The target is a DUF3820 family protein from Hydrogenophaga, possibly just one domain of it.

Target sequence: MKAEDLERLITTEMPFGKHKGTPIADLPGNYLNWFAREGFPKGDIGRLLQLMHEIDHNGLSDLLAPLRRRS

Starting nanobody, numbered sequentially along the chain: QVQLQESGGGLVQAGGSLRLSCAASGRISNIKAMGWFRQAPGKEREFVTAIARNGGGTNYADSVKGRFTISRDNAKNTAYLQMNSLKPEDTAVYYCAGLSPRPGGKSGVQSYWGQGTQVTVSS

Here is the predicted structure of the unmutated complex.
């Protein structure tokens, strides 16, 4: 994980699909689990989805909350 | 092998204060986010607070805002939770948690949980 990867989960929006426009960090757990079962997309978006799935799978998504403080 | 170790729990009267510590042991060098969760008997674990290393941001659950303060000492890889104005409903096992980079520069995240420390607030 690079230093900015956690921030990128918050700033990068899903570029396609049912949750297009939703920050990766805000995607539902069942959507991330679907990717884990069927395969993550290739490229950078797939890498971020896999990272977010790891965080969510370990019950730690709420540790990202301080990084969401954009205001 | 990396571990988080909580300390500072105990029994306290309502209205009292406790300070919890969460020390990272082993070869942890760069925990990006640390925080606290709690679990009361028969209930689901709930988020309490978290603090980021970069930028210094914090976040608190509504139930503890104004009473609890998180801080961290990056040189010691330690997070602190100051709990003031404690209420019986704050009684729980408090767990420290953290996220760090995976070794070797690989993608992904290493996640950590502490073993928990009991906080009991008597009326």
């Amino acid at each position: 994980m690079k230093a900015e990867d956690l921030e990128r989960l918050i700033t990068t929006e899903m570029p396609f699909g049912k949750h297009k426009g939703t920050p990766i960090a805000d995607l539902p757990g069942n959507y991330l689990n679907w990717f884990a079962r069927e395969g993550f997309p290739k490229g950078d978006i797939g890498r971020l989805l896999q990272l977010m799935h790891e965080i969510d799978h370990n019950g730690l998504s709420d540790l990202l909350a301080p990084l969401r403080r954009r205001s | 092998q990396v571990q988080l170790q909580e300390s500072g729990g105990g029994l306290v009267q309502a209205g009292g204060s406790l300070r919890l510590s969460c020390a990272a042991s082993g070869r942890i060098s760069n925990i990006k986010a640390m925080g606290w969760f709690r679990q009361a008997p028969g209930k689901e674990r709930e988020f309490v607070t978290a603090i980021a290393r970069n930028g210094g941001g914090t976040n608190y659950a509504d139930s503890v805002k104004g009473r609890f303060t998180i801080s961290r000492d990056n040189a010691k890889n330690t997070a602190y939770l100051q709990m003031n104005s404690l209420k019986p409903e704050d009684t729980a096992v408090y767990y420290c948690a953290g996220l760090s980079p995976r070794p070797g520069g690989k993608s992904g995240v290493q996640s950590y949980w502490g073993q928990g420390t009991q906080v009991t607030v008597s009326s």

All structures here are computed, and every verdict on binding is a prediction from a modeled interface rather than a measurement.

## Mutant 1: positions 109 and 111

If the starting binder acquires valine 109 to tryptophan and serine 111 to isoleucine, which way does predicted binding move? Downward. In CDR3, Val109 rests against target Met1, Leu51 and Ile55, while Ser111 hydrogen-bonds to target Asn58. The mutant cannot be placed reliably, perhaps because tryptophan crowds its site or because isoleucine lacks serine's hydroxyl.

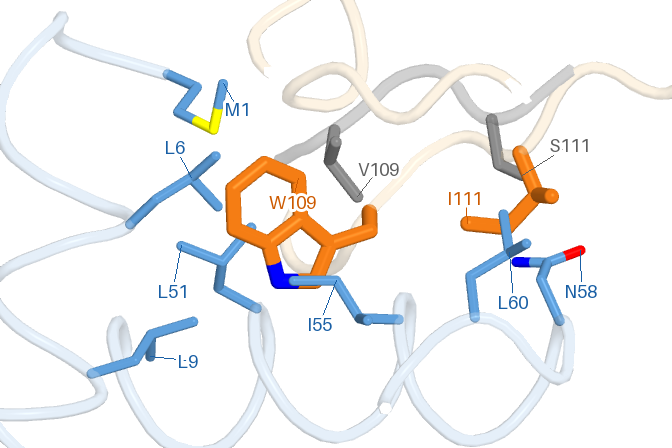
Trp109 and Ile111 overlaid on the earlier pose near target Leu51, Ile55 and Asn58, with old side chains gray, new ones orange and target residues blue. Throughout, dashed lines are the polar contacts of just the one model drawn; only those that persist from model to model count as bonds in the text.

## Mutant 2: positions 35 and 111

Would ordering glycine 35 to isoleucine with serine 111 to leucine give a better binder? No, a worse one is predicted. Gly35 in CDR1 only grazes target Leu63, and Leu111 again removes the hydroxyl that bonds to target Asn58. The pose becomes uncertain, and either mutation could be responsible.

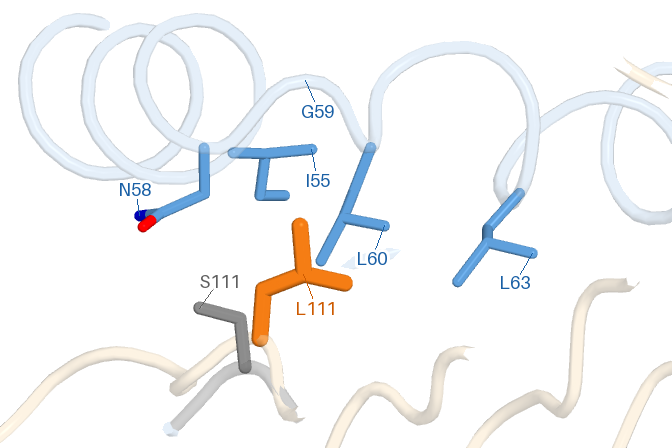
Serine 111 to leucine, overlaid on the earlier pose near target Asn58 and Leu60.

## Mutant 3: position 33

Is alanine 33 to leucine bad news for binding? No, it is predicted to be very good news. Ala33 in CDR1 hardly reaches target Leu63, whereas leucine settles against Leu63, Leu64, Pro66 and Leu67. Burying this greasy helical patch probably explains the large gain. This becomes the best design so far.

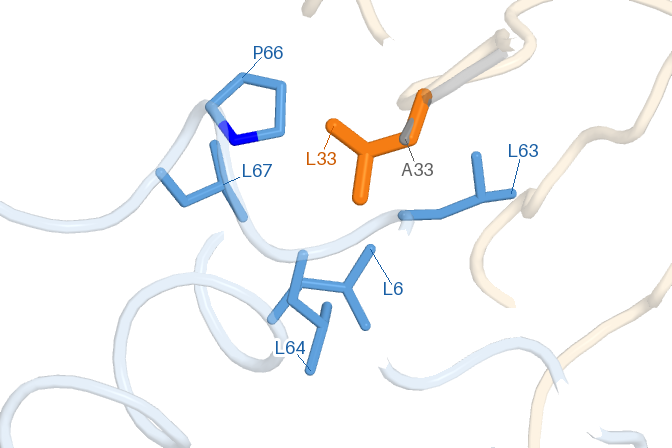
Alanine 33 to leucine beside target Leu63, Leu64, Pro66 and Leu67.

## Mutant 4: positions 50 and 107

Where does binding go with alanine 50 to leucine and serine 107 to lysine? Sharply downward, by prediction. Ala50 in CDR2 already sits against target Leu63 and Pro66, so leucine may not fit. Ser107 skims target Met1 and Arg47, where lysine could meet a like charge. No dependable pose emerges to separate these possibilities.

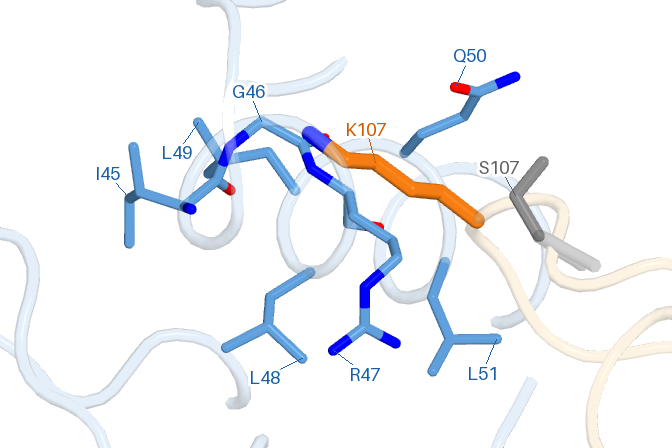
Serine 107 to lysine, overlaid on the earlier pose near target Arg47.

## Mutant 5: positions 99 and 107

Would leucine 99 to glycine plus serine 107 to glycine be worth ordering? No, the predicted binder is far worse. Leu99 covers target Ile55, Leu60 and Leu63, while Ser107 makes only glancing contact. Two glycines could both strip away hydrophobic contact and loosen CDR3, and the model finds no settled arrangement.

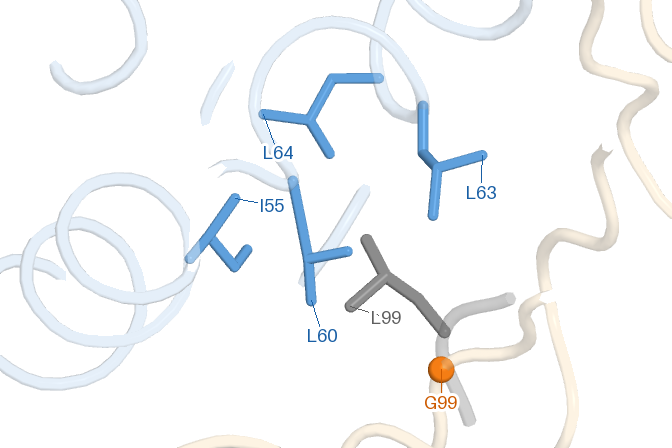
Leucine 99 to glycine opposite target Ile55, Leu60 and Leu63.

## Mutant 6: position 35

Does glycine 35 to tyrosine spell trouble? Yes, predicted binding falls a long way. Gly35 lies just within reach of target Leu63, and with tyrosine the pose is unreliable. Along with the earlier isoleucine mutant, this suggests little room for a large side chain.

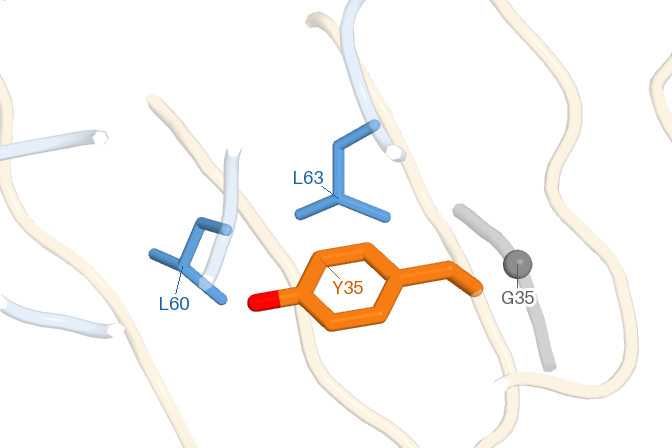
Glycine 35 to tyrosine near target Leu60 and Leu63.

## Mutant 7: position 34

Which way does methionine 34 to tyrosine move binding? Probably nowhere, as the prediction stays about flat. Both residues merely brush target Leu63, so this side chain seems to contribute little to the interface. Met34 stays.

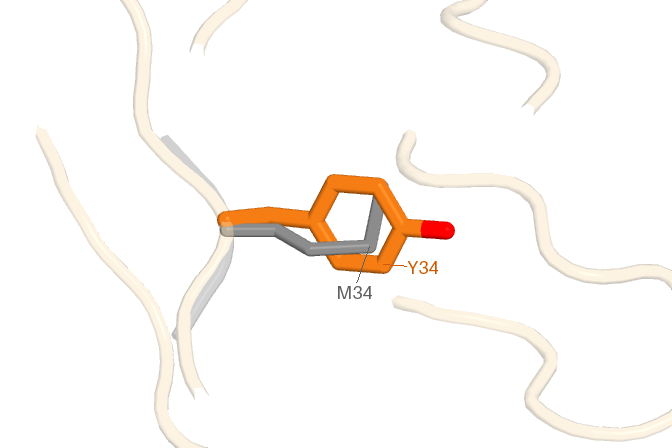
Methionine 34 to tyrosine, with no target residue close enough to draw.

## Mutant 8: positions 33 and 108

Would leucine 33 to histidine with glycine 108 to asparagine make a better binder? No, a much worse one is expected. Polar histidine plausibly suits Leu33's hydrophobic patch poorly, although asparagine also adds bulk where Gly108 grazes target Met1, Leu51 and Glu54. The mutant's placement is uncertain.

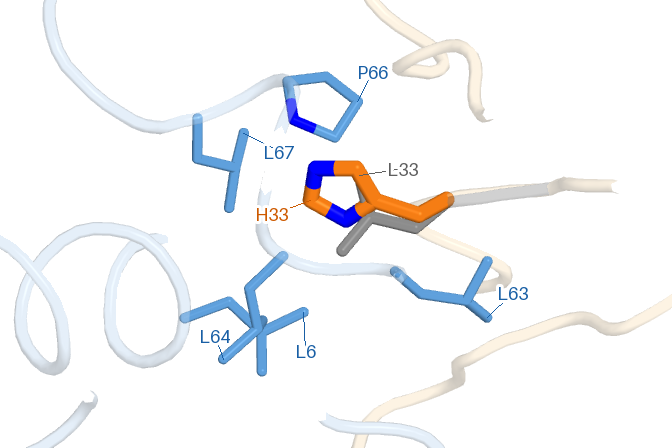
Leucine 33 to histidine, overlaid on the earlier pose near target Leu63, Leu64 and Leu67.

## Mutant 9: positions 33 and 101

Is leucine 33 to arginine with proline 101 to alanine bad news? Yes, very bad for predicted binding. Arginine brings a charge to the same greasy patch, and alanine removes the ring that leans on target Met1. Either might explain why no trustworthy pose remains.

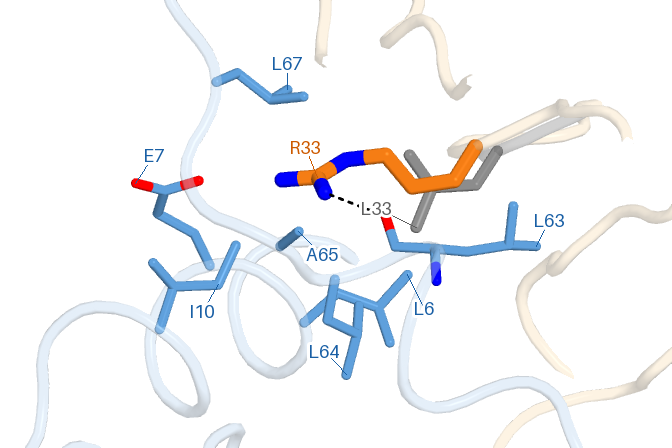
Leucine 33 to arginine near target Leu6, Leu63 and Leu67.

## Mutant 10: position 33

If the best design so far takes leucine 33 to tryptophan, where does binding head? Steeply down in the prediction. Leucine's fit against target Leu63, Leu64, Pro66 and Leu67 gives way to an uncertain pose. Tryptophan is hydrophobic too, so size or shape is the likely problem.

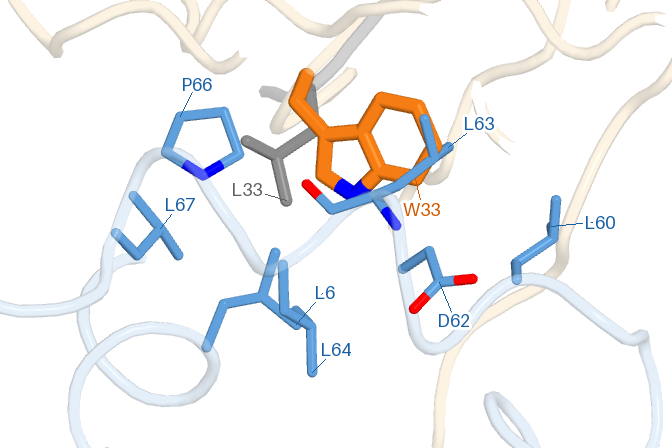
Leucine 33 to tryptophan, overlaid on the earlier pose near target Leu63, Pro66 and Leu67.

## Mutant 11: positions 31, 105 and 108

Would ordering isoleucine 31 to leucine, glycine 105 to glutamate and glycine 108 to leucine pay off? Yes, a better binder is predicted. Leu108 lies along target Gln50, Leu51 and Glu54, with a backbone hydrogen bond to Glu54, while Leu31 and Glu105 make no lasting contact. Binder Pro101 and Lys106 let go of target Met1, and binder Arg102 loses its salt bridge to Glu54. Leu108's new contacts may outweigh these losses, but it is not tested alone. All three mutations are kept.

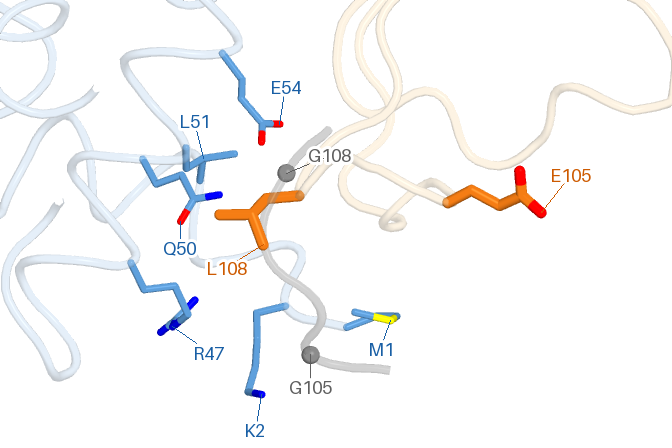
Glycine 108 to leucine and glycine 105 to glutamate, with target Met1, Gln50, Leu51 and Glu54.

## Mutant 12: positions 55 and 106

Do glycine 55 to aspartate and lysine 106 to proline harm binding? No, they are predicted to help. Lys106 only brushes target Glu54, but Pro106 makes a backbone hydrogen bond with target Met1, perhaps by stiffening the loop. Asp55 has no steady partner. Binder Arg102 regains its salt bridge and Leu33 reaches target Leu6, while Leu108 loses its Leu51 contact and its bond to Glu54. The cause is hard to assign, and both mutations carry forward.

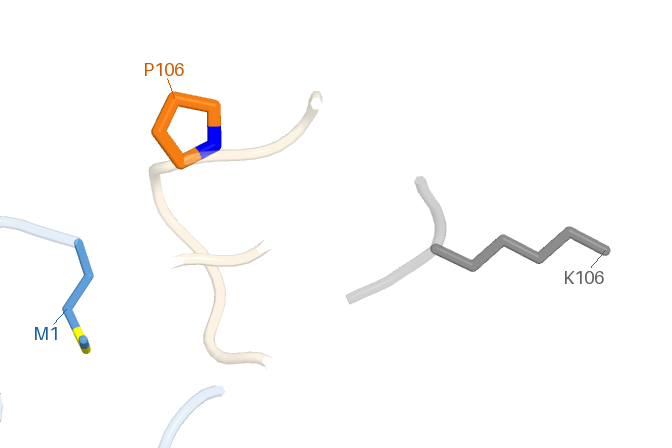
Lysine 106 to proline beside target Met1, with the old binder overlaid on the new pose.

## Mutant 13: position 59

In which direction does asparagine 59 to aspartate take binding? Neither, as the prediction is about level. This CDR2 residue keeps its contacts with target Ala65 and Pro66 and gains a salt bridge to Arg69, while binder Asp55 pairs with target Arg70. However, binder Lys65 now lies near Arg69, and that repulsion may cancel the benefit. Asn59 stays.

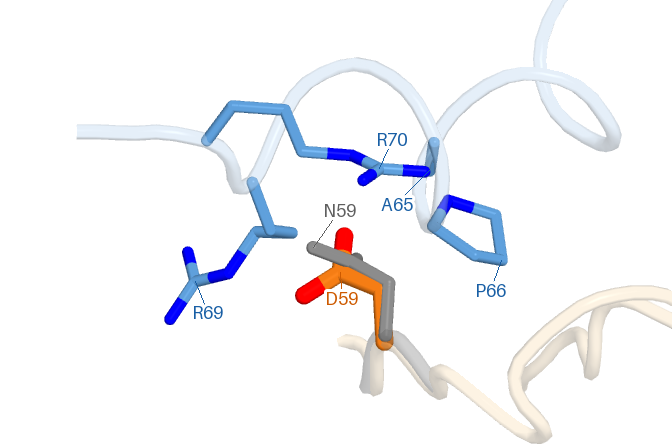
Asparagine 59 to aspartate near target Ala65, Pro66, Arg69 and Arg70.

## Mutant 14: positions 33 and 52

Would leucine 33 to valine with alanine 52 to isoleucine give a better binder? Yes, according to the prediction. Val33 retains only target Leu63, but Ile52 covers Pro66 and Leu67, which alanine scarcely reached. The two seem to share the patch that Leu33 served. In CDR3, Ser107 and Leu108 gain backbone hydrogen bonds to target Arg47 and Met1 respectively, though Leu99 leaves Leu60. This is now the best design so far.

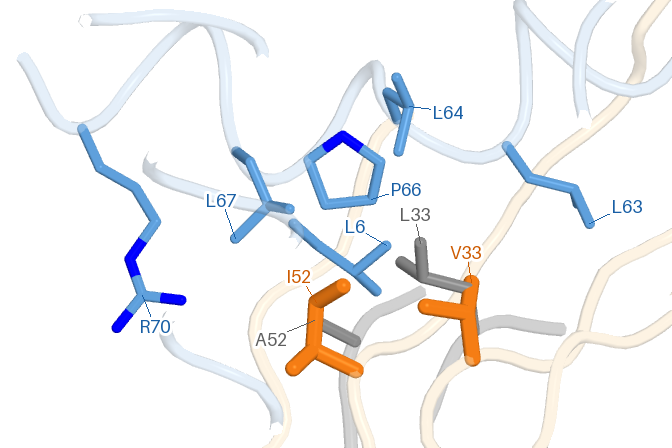
Leucine 33 to valine and alanine 52 to isoleucine beside target Leu63, Pro66 and Leu67.

## Mutant 15: positions 99, 107 and 111

Is combining leucine 99 to phenylalanine, serine 107 to glycine and serine 111 to leucine bad news? Yes, predicted binding suffers badly, and the pose becomes doubtful. Phenylalanine may crowd target Ile55 and Leu63, glycine may loosen the backbone that bonds to Arg47, and leucine cannot supply Ser111's side-chain hydrogen bond to Glu54.

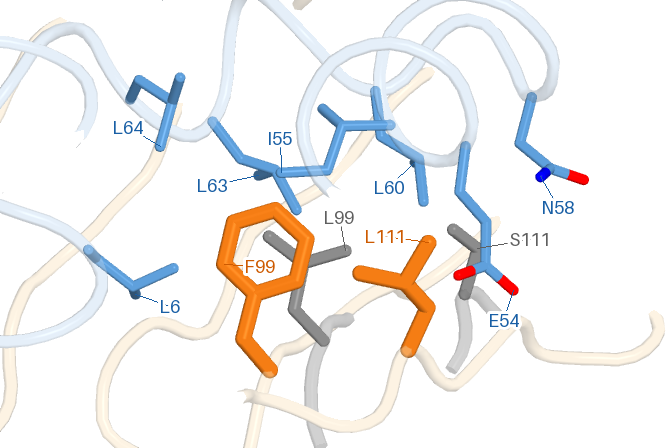
Leucine 99 to phenylalanine and serine 111 to leucine near target Glu54, Ile55, Asn58 and Leu63.

## Mutant 16: positions 59 and 98

Where do asparagine 59 to phenylalanine and glycine 98 to glutamine send binding? Far downward, the model predicts. Phe59 adds target Arg69 to its Ala65 and Pro66 contacts, and Gln98, like glycine, only skims Leu60 and Leu63. Binder Ser107 and Leu108 lose their backbone bonds, and Leu108 leaves target Leu51, but contacts appear elsewhere. These shifts do not clearly explain so large a drop.

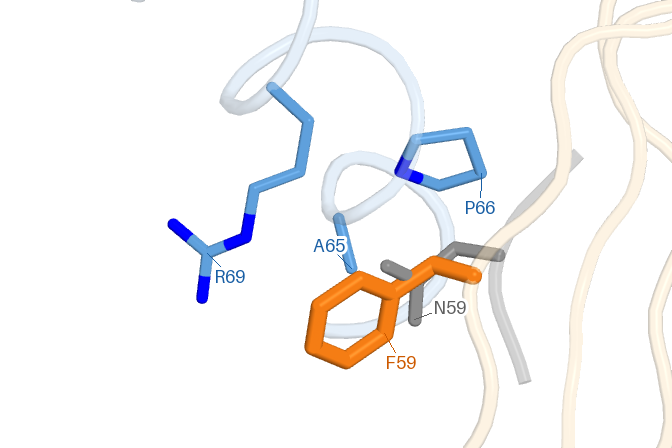
Asparagine 59 to phenylalanine beside target Ala65, Pro66 and Arg69.

## What this target wants

The best design overall is mutant 14, predicted to bind far better than the starting nanobody: QVQLQESGGGLVQAGGSLRLSCAASGRISNLKVMGWFRQAPGKEREFVTAIIRNDGGTNYADSVKGRFTISRDNAKNTAYLQMNSLKPEDTAVYYCAGLSPRPGEPSLVQSYWGQGTQVTVSS

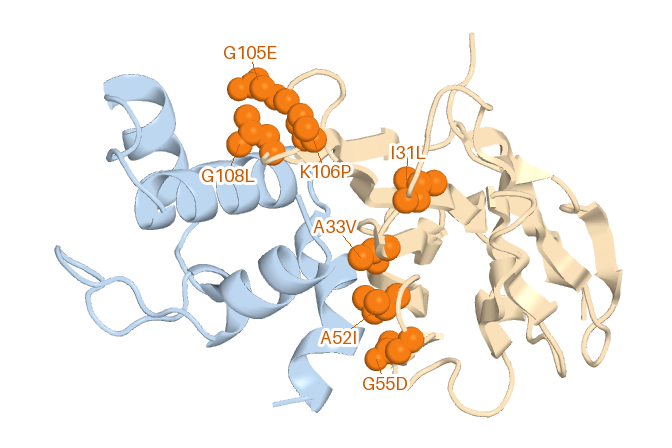
The final complex, with the target pale blue, the binder pale orange and side chains that differ from the start as orange spheres.

The predictions favor covering target Leu63, Pro66 and Leu67 with medium-sized aliphatic side chains, either leucine at binder position 33 or, better, valine there with isoleucine at 52. Binder Phe37, Phe47, Leu99 and Trp113 extend this cover across the target's Ile55 to Ala65 stretch.

In CDR3, the favored design places hydrophobic Leu108 and Val109 against target Leu51, anchors the backbone of residues 106 to 108 to target Met1 and Arg47, and keeps a small polar serine at 111 by target Glu54 and Asn58. Binder Asp55 pairs with target Arg70, although an added salt bridge from position 59 brings no predicted gain.

The clearest things to avoid are large aromatic residues at binder positions 33 and 35. On weaker evidence from combined mutations, the predictions also disfavor polar or charged residues at 33, extra bulk at 50 or 109, replacing Leu99 or Ser107, and hydrophobic residues at 111.